The target is a DUF1064 domain-containing protein from Alphaproteobacteria.

Target sequence: MTQQRMSAAEYRAGKSKIEKPRKFRNEPIVVDGRRYASKREAAYCEELIQLEKAGRIGGLELQKRFPLLGPTGEVICVYVADAAFFDHEQGRLRVIDVKGAPETEAFKLKRKMMRVLKGIEVEVVR

Starting nanobody, numbered sequentially along the chain: QVQLQESGGGLVQAGGSLRLSCAASGNIFRYYDMGWYRQAPGKEREFVAAITSIGITVYADSVKGRFTISRDNAKNTVYLQMNSLKPEDTAVYYCASIDSDYWGQGTQVTVSS

Computed backbone of the complex, before any changes:
Amino acid sequence: MTQQRMSAAEYRAGKSKIEKPRKFRNEPIVVDGRRYASKREAAYCEELIQLEKAGRIGGLELQKRFPLLGPTGEVICVYVADAAFFDHEQGRLRVIDVKGAPETEAFKLKRKMMRVLKGIEVEVVR
Amino acid sequence: QVQLQESGGGLVQAGGSLRLSCAASGNIFRYYDMGWYRQAPGKEREFVAAITSIGITVYADSVKGRFTISRDNAKNTVYLQMNSLKPEDTAVYYCASIDSDYWGQGTQVTVSS
């Protein structure tokens, strides 16, 4: 501590370590008590909240769970969308996943399952 | 926001039939999977049937061949046709929007022997 630290250090413990600066930069974003995984997700979803307040979309749900059912009603897996809402201008449900990095194989599979099993096309927003 | 209201329950003799209805409000009904669940006294709520937004149906083994789920998106309504009813089908039946965890208040079905 102290100040070999940093004060240097205006220092918040561990300033000499690369991990600490990187760790603080990677913290989740919280806006009005809502937690987001990235600034990009936060910006997009917070704009959706304003659009709902203005009446442009309806039924907005963030981190919306979509259970994917098997033949006996068992849940095979759950896809969690960043947002889902009814778009009044387009007259349809929109399901959004905000991506800042390449899609994982797990995401690609769940997106296909959403299309095949539920008839819902997940929109990827970069 | 979806509000769900069941109707069509009642008392029926074993071997008889009932048709339950679930009226939904809101403009998202046609996009969501809908289901029926039931809970008998002293038991956990159990899955009965589901119908996806594109019309694919799924049934619990205990009701296959006897129950039929259907939907009418123009009327925002889900139906459960229950045939060949047995005393063990006695329960409160709940309609649910599976994707959004909305539930109705339930309707009683009682099957007498």

All structures and binding changes here are computed predictions, not measurements.

Round 1 makes Y32->R in the nanobody's CDR1 and V58->S in CDR2. The predicted effect is positive, and the pair becomes the incumbent. Y32 hydrogen-bonded to target E61 and lay against K64; arginine instead puts like charge near that lysine. S58 keeps valine's contact with target P71 and trades T72 for a hydrogen bond to the G70 backbone. The pose shifts: binder N27 leaves target F86, while binder D33, F47 and T52 gain contacts with target K118, T72 and L117, respectively. Neither substitution can be credited alone.

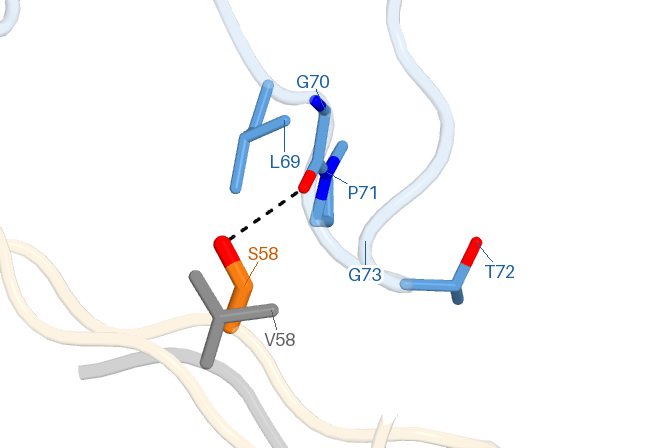
V58->S beside target G70, P71 and T72, with the old side chain gray, the new one orange and target residues blue. Only one of the repeated predictions is pictured each time, with dashes for its possible hydrogen bonds; the text counts only contacts that most of the models share.

Round 2 tries R30->V in CDR1 with S58->P, which the calculation disfavors. R30 only grazed target G91, whereas S58 bonded to the G70 backbone, something proline's side chain cannot do. That may matter, but the variant has no reliable pose to inspect.

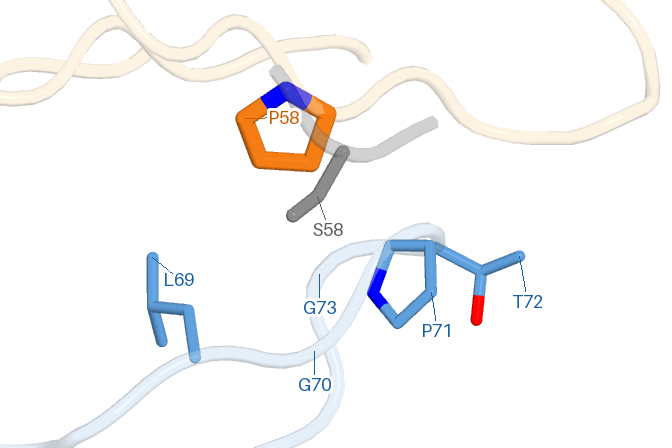
S58->P beside target G70 and P71.

In round 3, I54->Y in CDR2 and D99->E in CDR3 are expected to hurt badly. I54 rested against target L117, K118 and G119. D99 made a backbone hydrogen bond to target K64, touched F66 and formed a salt bridge with K118. Both replacements are longer and may not fit; the model cannot place this binder with confidence.

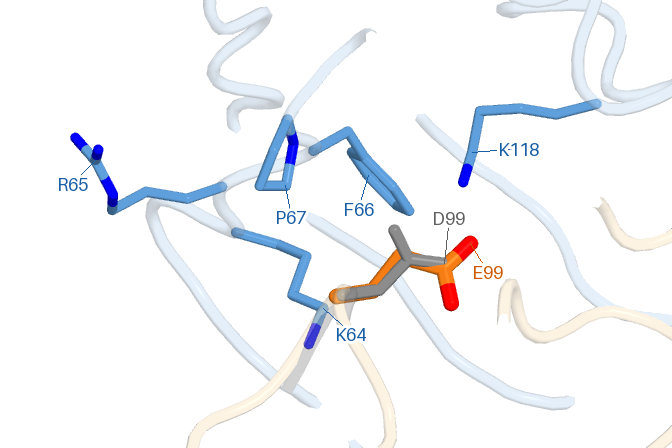
D99->E laid onto the earlier pose, with target K64, F66 and K118.

Round 4 makes Y31->M in CDR1, and the predicted effect is strongly negative. The tyrosine lay against target F86, R92 and L93, and with methionine no dependable pose emerges. I infer that a flexible hydrophobic chain is a poor stand-in for tyrosine's flat, hydroxyl-bearing ring.

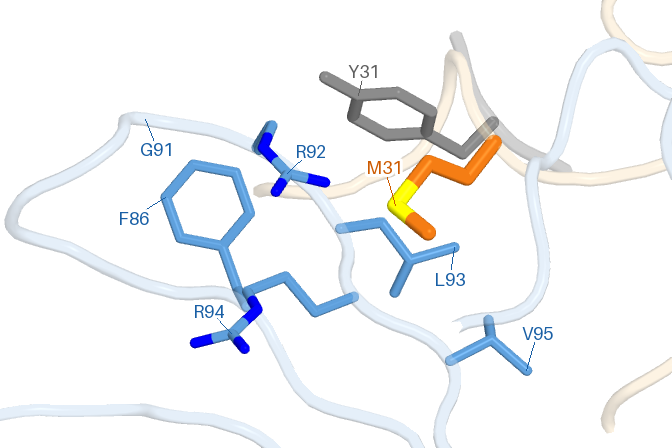
Y31->M laid onto the earlier pose, with target F86, R92 and L93.

I28->T, the CDR1 substitution of round 5, is heavily disfavored by the calculation. I28 leaned on target F86. Threonine is smaller and more polar, so it probably covers that ring less well, and the binder's placement becomes uncertain.

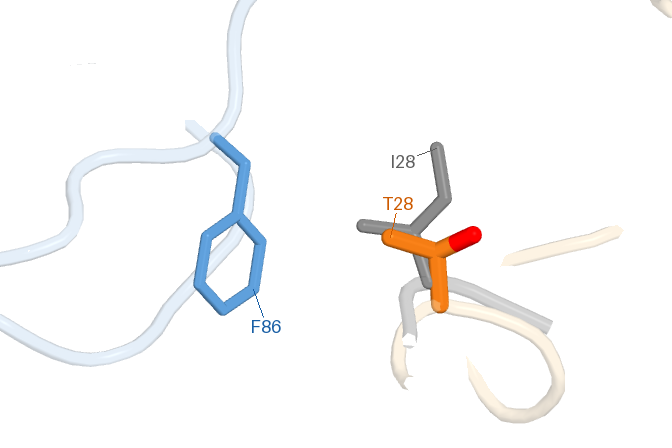
I28->T beside target F86.

Round 6 pairs Y31->F with I56->E in CDR2 and is expected to hurt considerably. Phenylalanine keeps the ring that met target F86, R92 and L93 but drops the hydroxyl. Glutamate brings charge to where I56 made a hydrophobic contact with target L117. Either could explain why no clear pose is found.

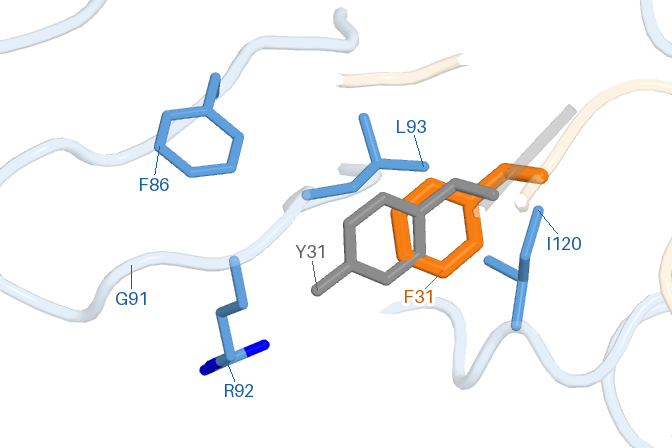
Y31->F with target F86, R92 and L93.

For round 7, Y31->W with S100->D in CDR3, the predicted effect is negative. Tryptophan may be too broad for tyrosine's place by target F86 and L93. S100 only brushed target K64, and although an acid might suit that lysine, there is no trustworthy pose to show a pairing.

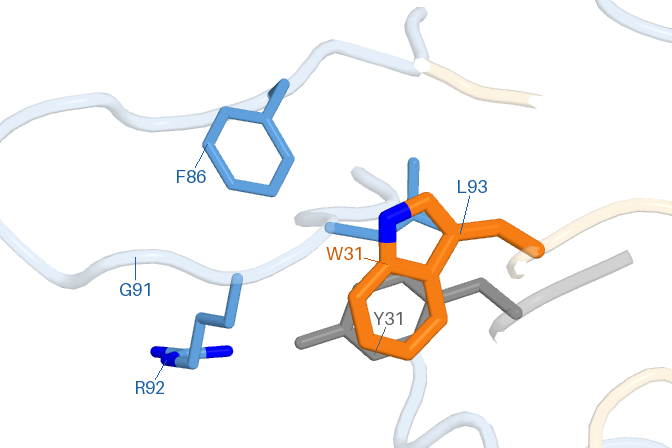
Y31->W with target F86, R92 and L93.

The calculation strongly disfavors round 8's I54->D and S58->M. Aspartate removes the hydrophobic surface that met target L117 through G119, and methionine replaces the small hydrogen-bond donor at target G70 with a long chain. The binding mode is unresolved, so the blame cannot be divided.

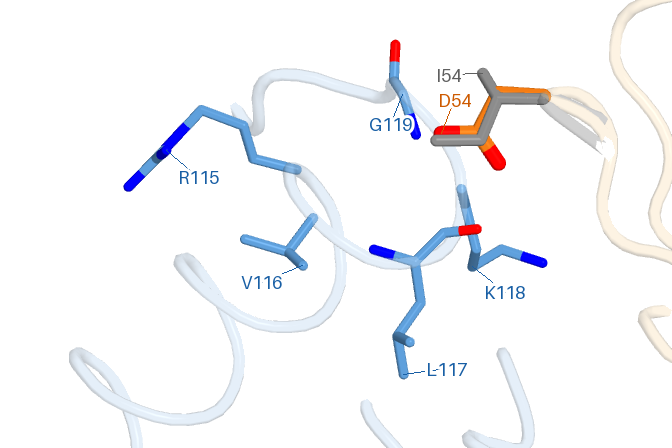
I54->D laid onto the earlier pose, with target L117, K118 and G119.

Round 9 brings R30->Y and I56->F, which are expected to do substantial harm. R30 had little contact to lose at target G91, while a ring at 56 could crowd target L117, where isoleucine fitted. Without a credible pose, that remains a guess.

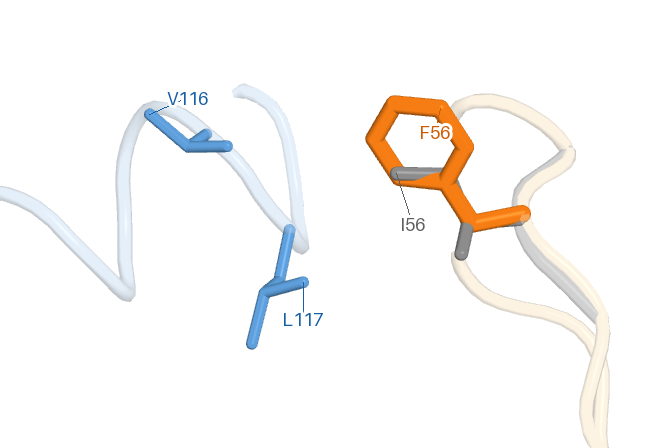
I56->F laid onto the earlier pose, with target V116 and L117.

Round 10 combines I28->L with S58->A. The calculation favors them, and both enter the incumbent. Leucine still meets target F86, and alanine still meets target P71 but gives up the G70 hydrogen bond, so that bond is evidently dispensable. The pose shifts again, and these contacts do not explain the gain.

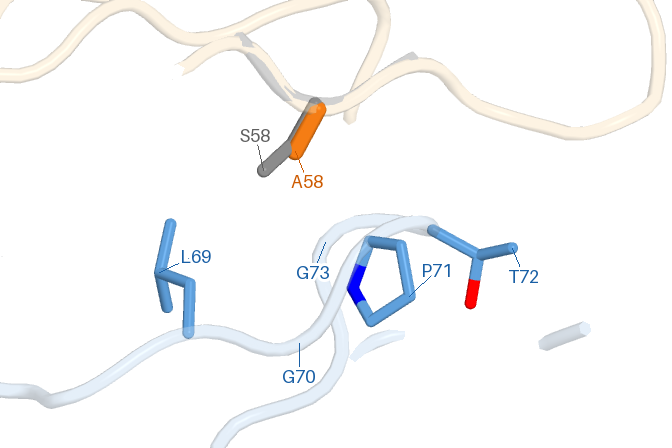
S58->A beside target G70 and P71.

With D33->Y in CDR1 and D99->T in round 11, the predicted effect is sharply negative. D33 lay against target K118 and formed a salt bridge with it, while D99 in this incumbent held only its backbone bond to target K64. Removing both acids may leave K118 without a charge partner, and the model settles on no pose.

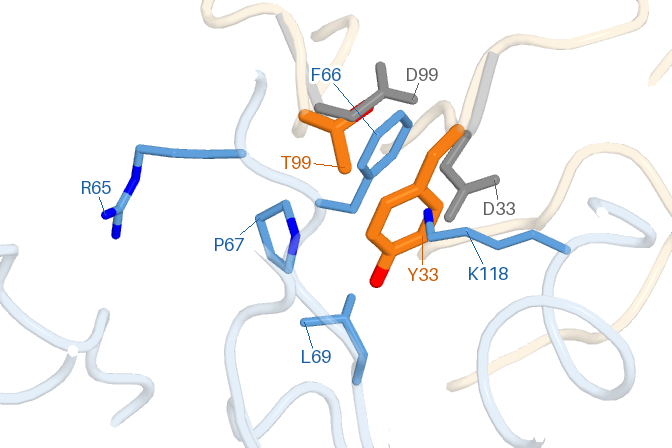
D33->Y and D99->T laid onto the earlier pose, with target F66 and K118.

Round 12, L28->V plus A58->Y, is expected to hurt greatly. Valine shortens the side chain reaching target F86, and tyrosine adds a large ring where a methyl group met target P71. Lost reach and crowding are both plausible, though the predicted complex is too uncertain to tell.

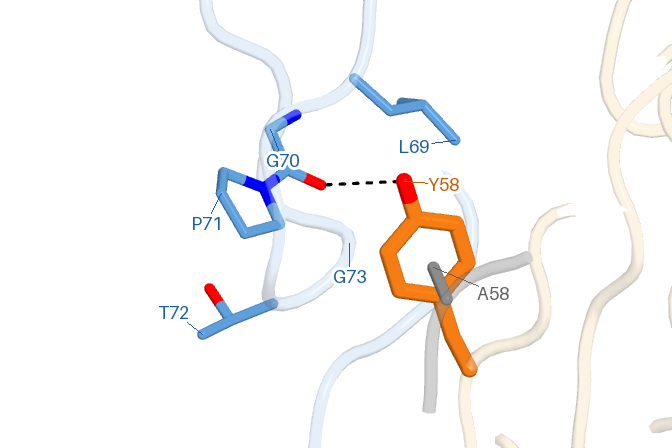
A58->Y beside target P71 and T72.

In round 13, T52->L in CDR2 is strongly disfavored by the calculation. T52 touched target L117 and hydrogen-bonded to its backbone. Leucine is bulkier and has no hydroxyl, and the pose is no longer well defined, suggesting that this spot needs a small polar group.

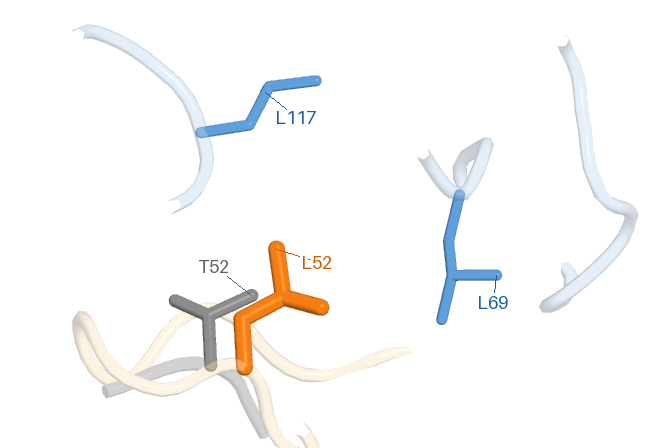
T52->L with target L69 and L117.

Round 14 introduces L28->E and Y59->S in CDR2, with a severely negative predicted effect. Glutamate puts charge against target F86, in keeping with threonine's poor showing there. Y59 bonded to target P71 backbone to backbone, which serine could also do in principle, though its ring might support the loop. No convincing pose remains to check.

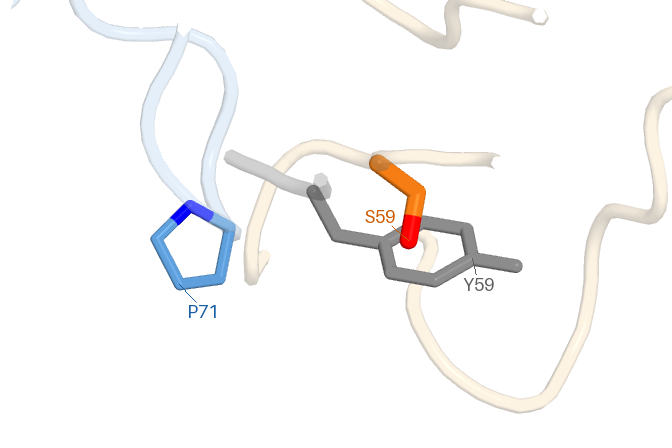
Y59->S beside target P71.

Round 15's I54->L and Y59->F are expected to hurt. Yet L54 still lies against target L117, K118 and G119, and F59 keeps the backbone bond to target P71. The contacts do not account for the loss; isoleucine's branching or tyrosine's hydroxyl may matter in subtler ways.

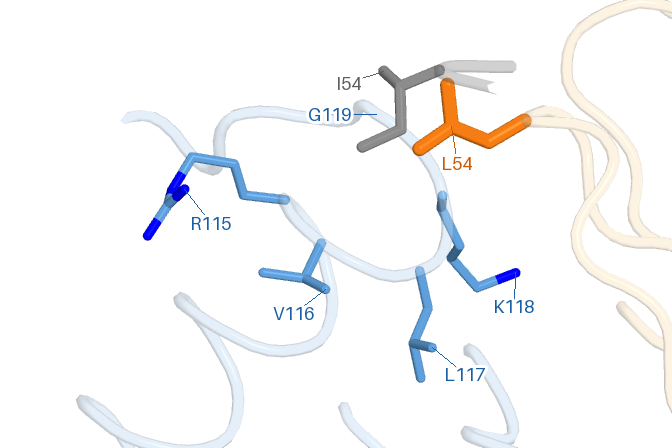
I54->L with target L117, K118 and G119.

Round 16 makes the reversion R32->Y. It is expected to help greatly and becomes the incumbent. Arginine had no stable contact with the target, whereas tyrosine now nestles against target K64, F66 and L93. Binder Y31 also gains a hydrogen bond to the target's G91 backbone, and binder D99 regains contact with target F66. A neutral ring appears to suit this largely hydrophobic patch far better than a cation beside a lysine, so round 1 probably gained despite its arginine.

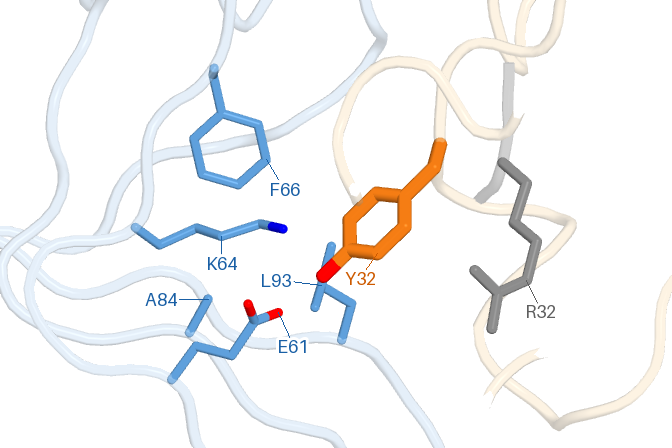
R32->Y with target K64, F66 and L93.

Round 17 tests A58->P with D99->G, and the calculation weighs heavily against them. Glycine removes the side chain that touched target F66 and paired with K118, and may loosen CDR3. Proline constrains the binder's backbone opposite target P71. No reliable pose results, and the incumbent stands.

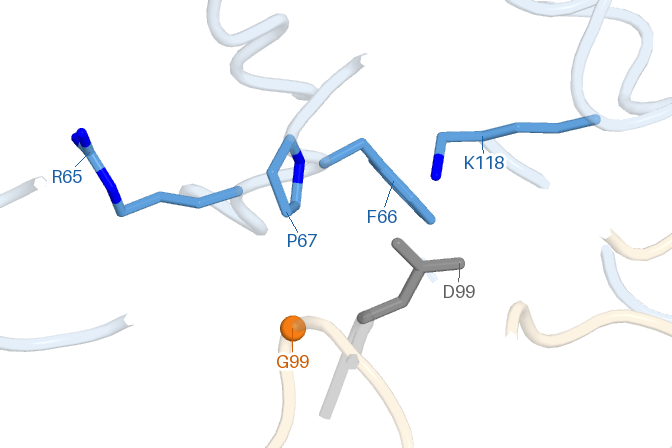
D99->G laid onto the earlier pose, with target F66 and K118.

The best design is therefore that of round 16, which differs from the start only by I28->L and V58->A. It is strongly favored over the starting nanobody, and its predicted interface is confident.

Final sequence: QVQLQESGGGLVQAGGSLRLSCAASGNLFRYYDMGWYRQAPGKEREFVAAITSIGITAYADSVKGRFTISRDNAKNTVYLQMNSLKPEDTAVYYCASIDSDYWGQGTQVTVSS

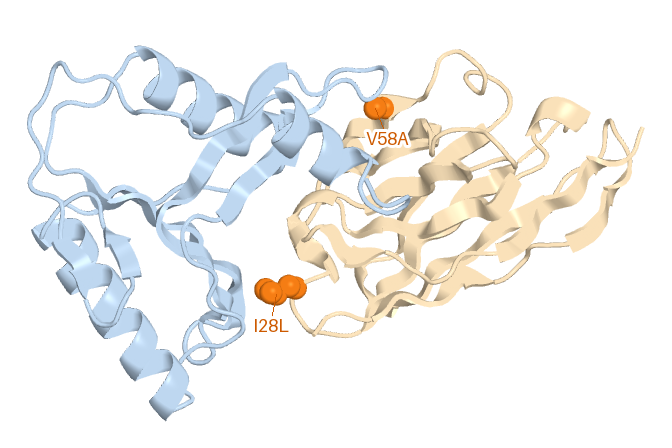
The final complex, with the target pale blue, the binder pale orange and the side chains that differ from the start as orange spheres.

Against this target, the predictions favor covering the strand residues F66, F86 and L93 with hydrophobic and aromatic side chains from CDR1: leucine at binder position 28 and tyrosines at 31 and 32. Around target L117 and K118, they favor a binder that keeps T52 and S53 for hydrogen bonds to the backbone, I54 and I56 for hydrophobic contact, and D33 and D99 for salt bridges to the lysine. The target's P71 loop appears to suit a small residue at binder 58, with Y59 bonding through its backbone and framework F47 resting against target T72 and G73.

The clearest things to avoid, each tested alone, are threonine at binder 28, methionine at 31, arginine at 32 and leucine at 52. Bulk or proline at 58, replacing either isoleucine in CDR2, and altering the two aspartates also look unfavorable, but that evidence comes only from paired substitutions.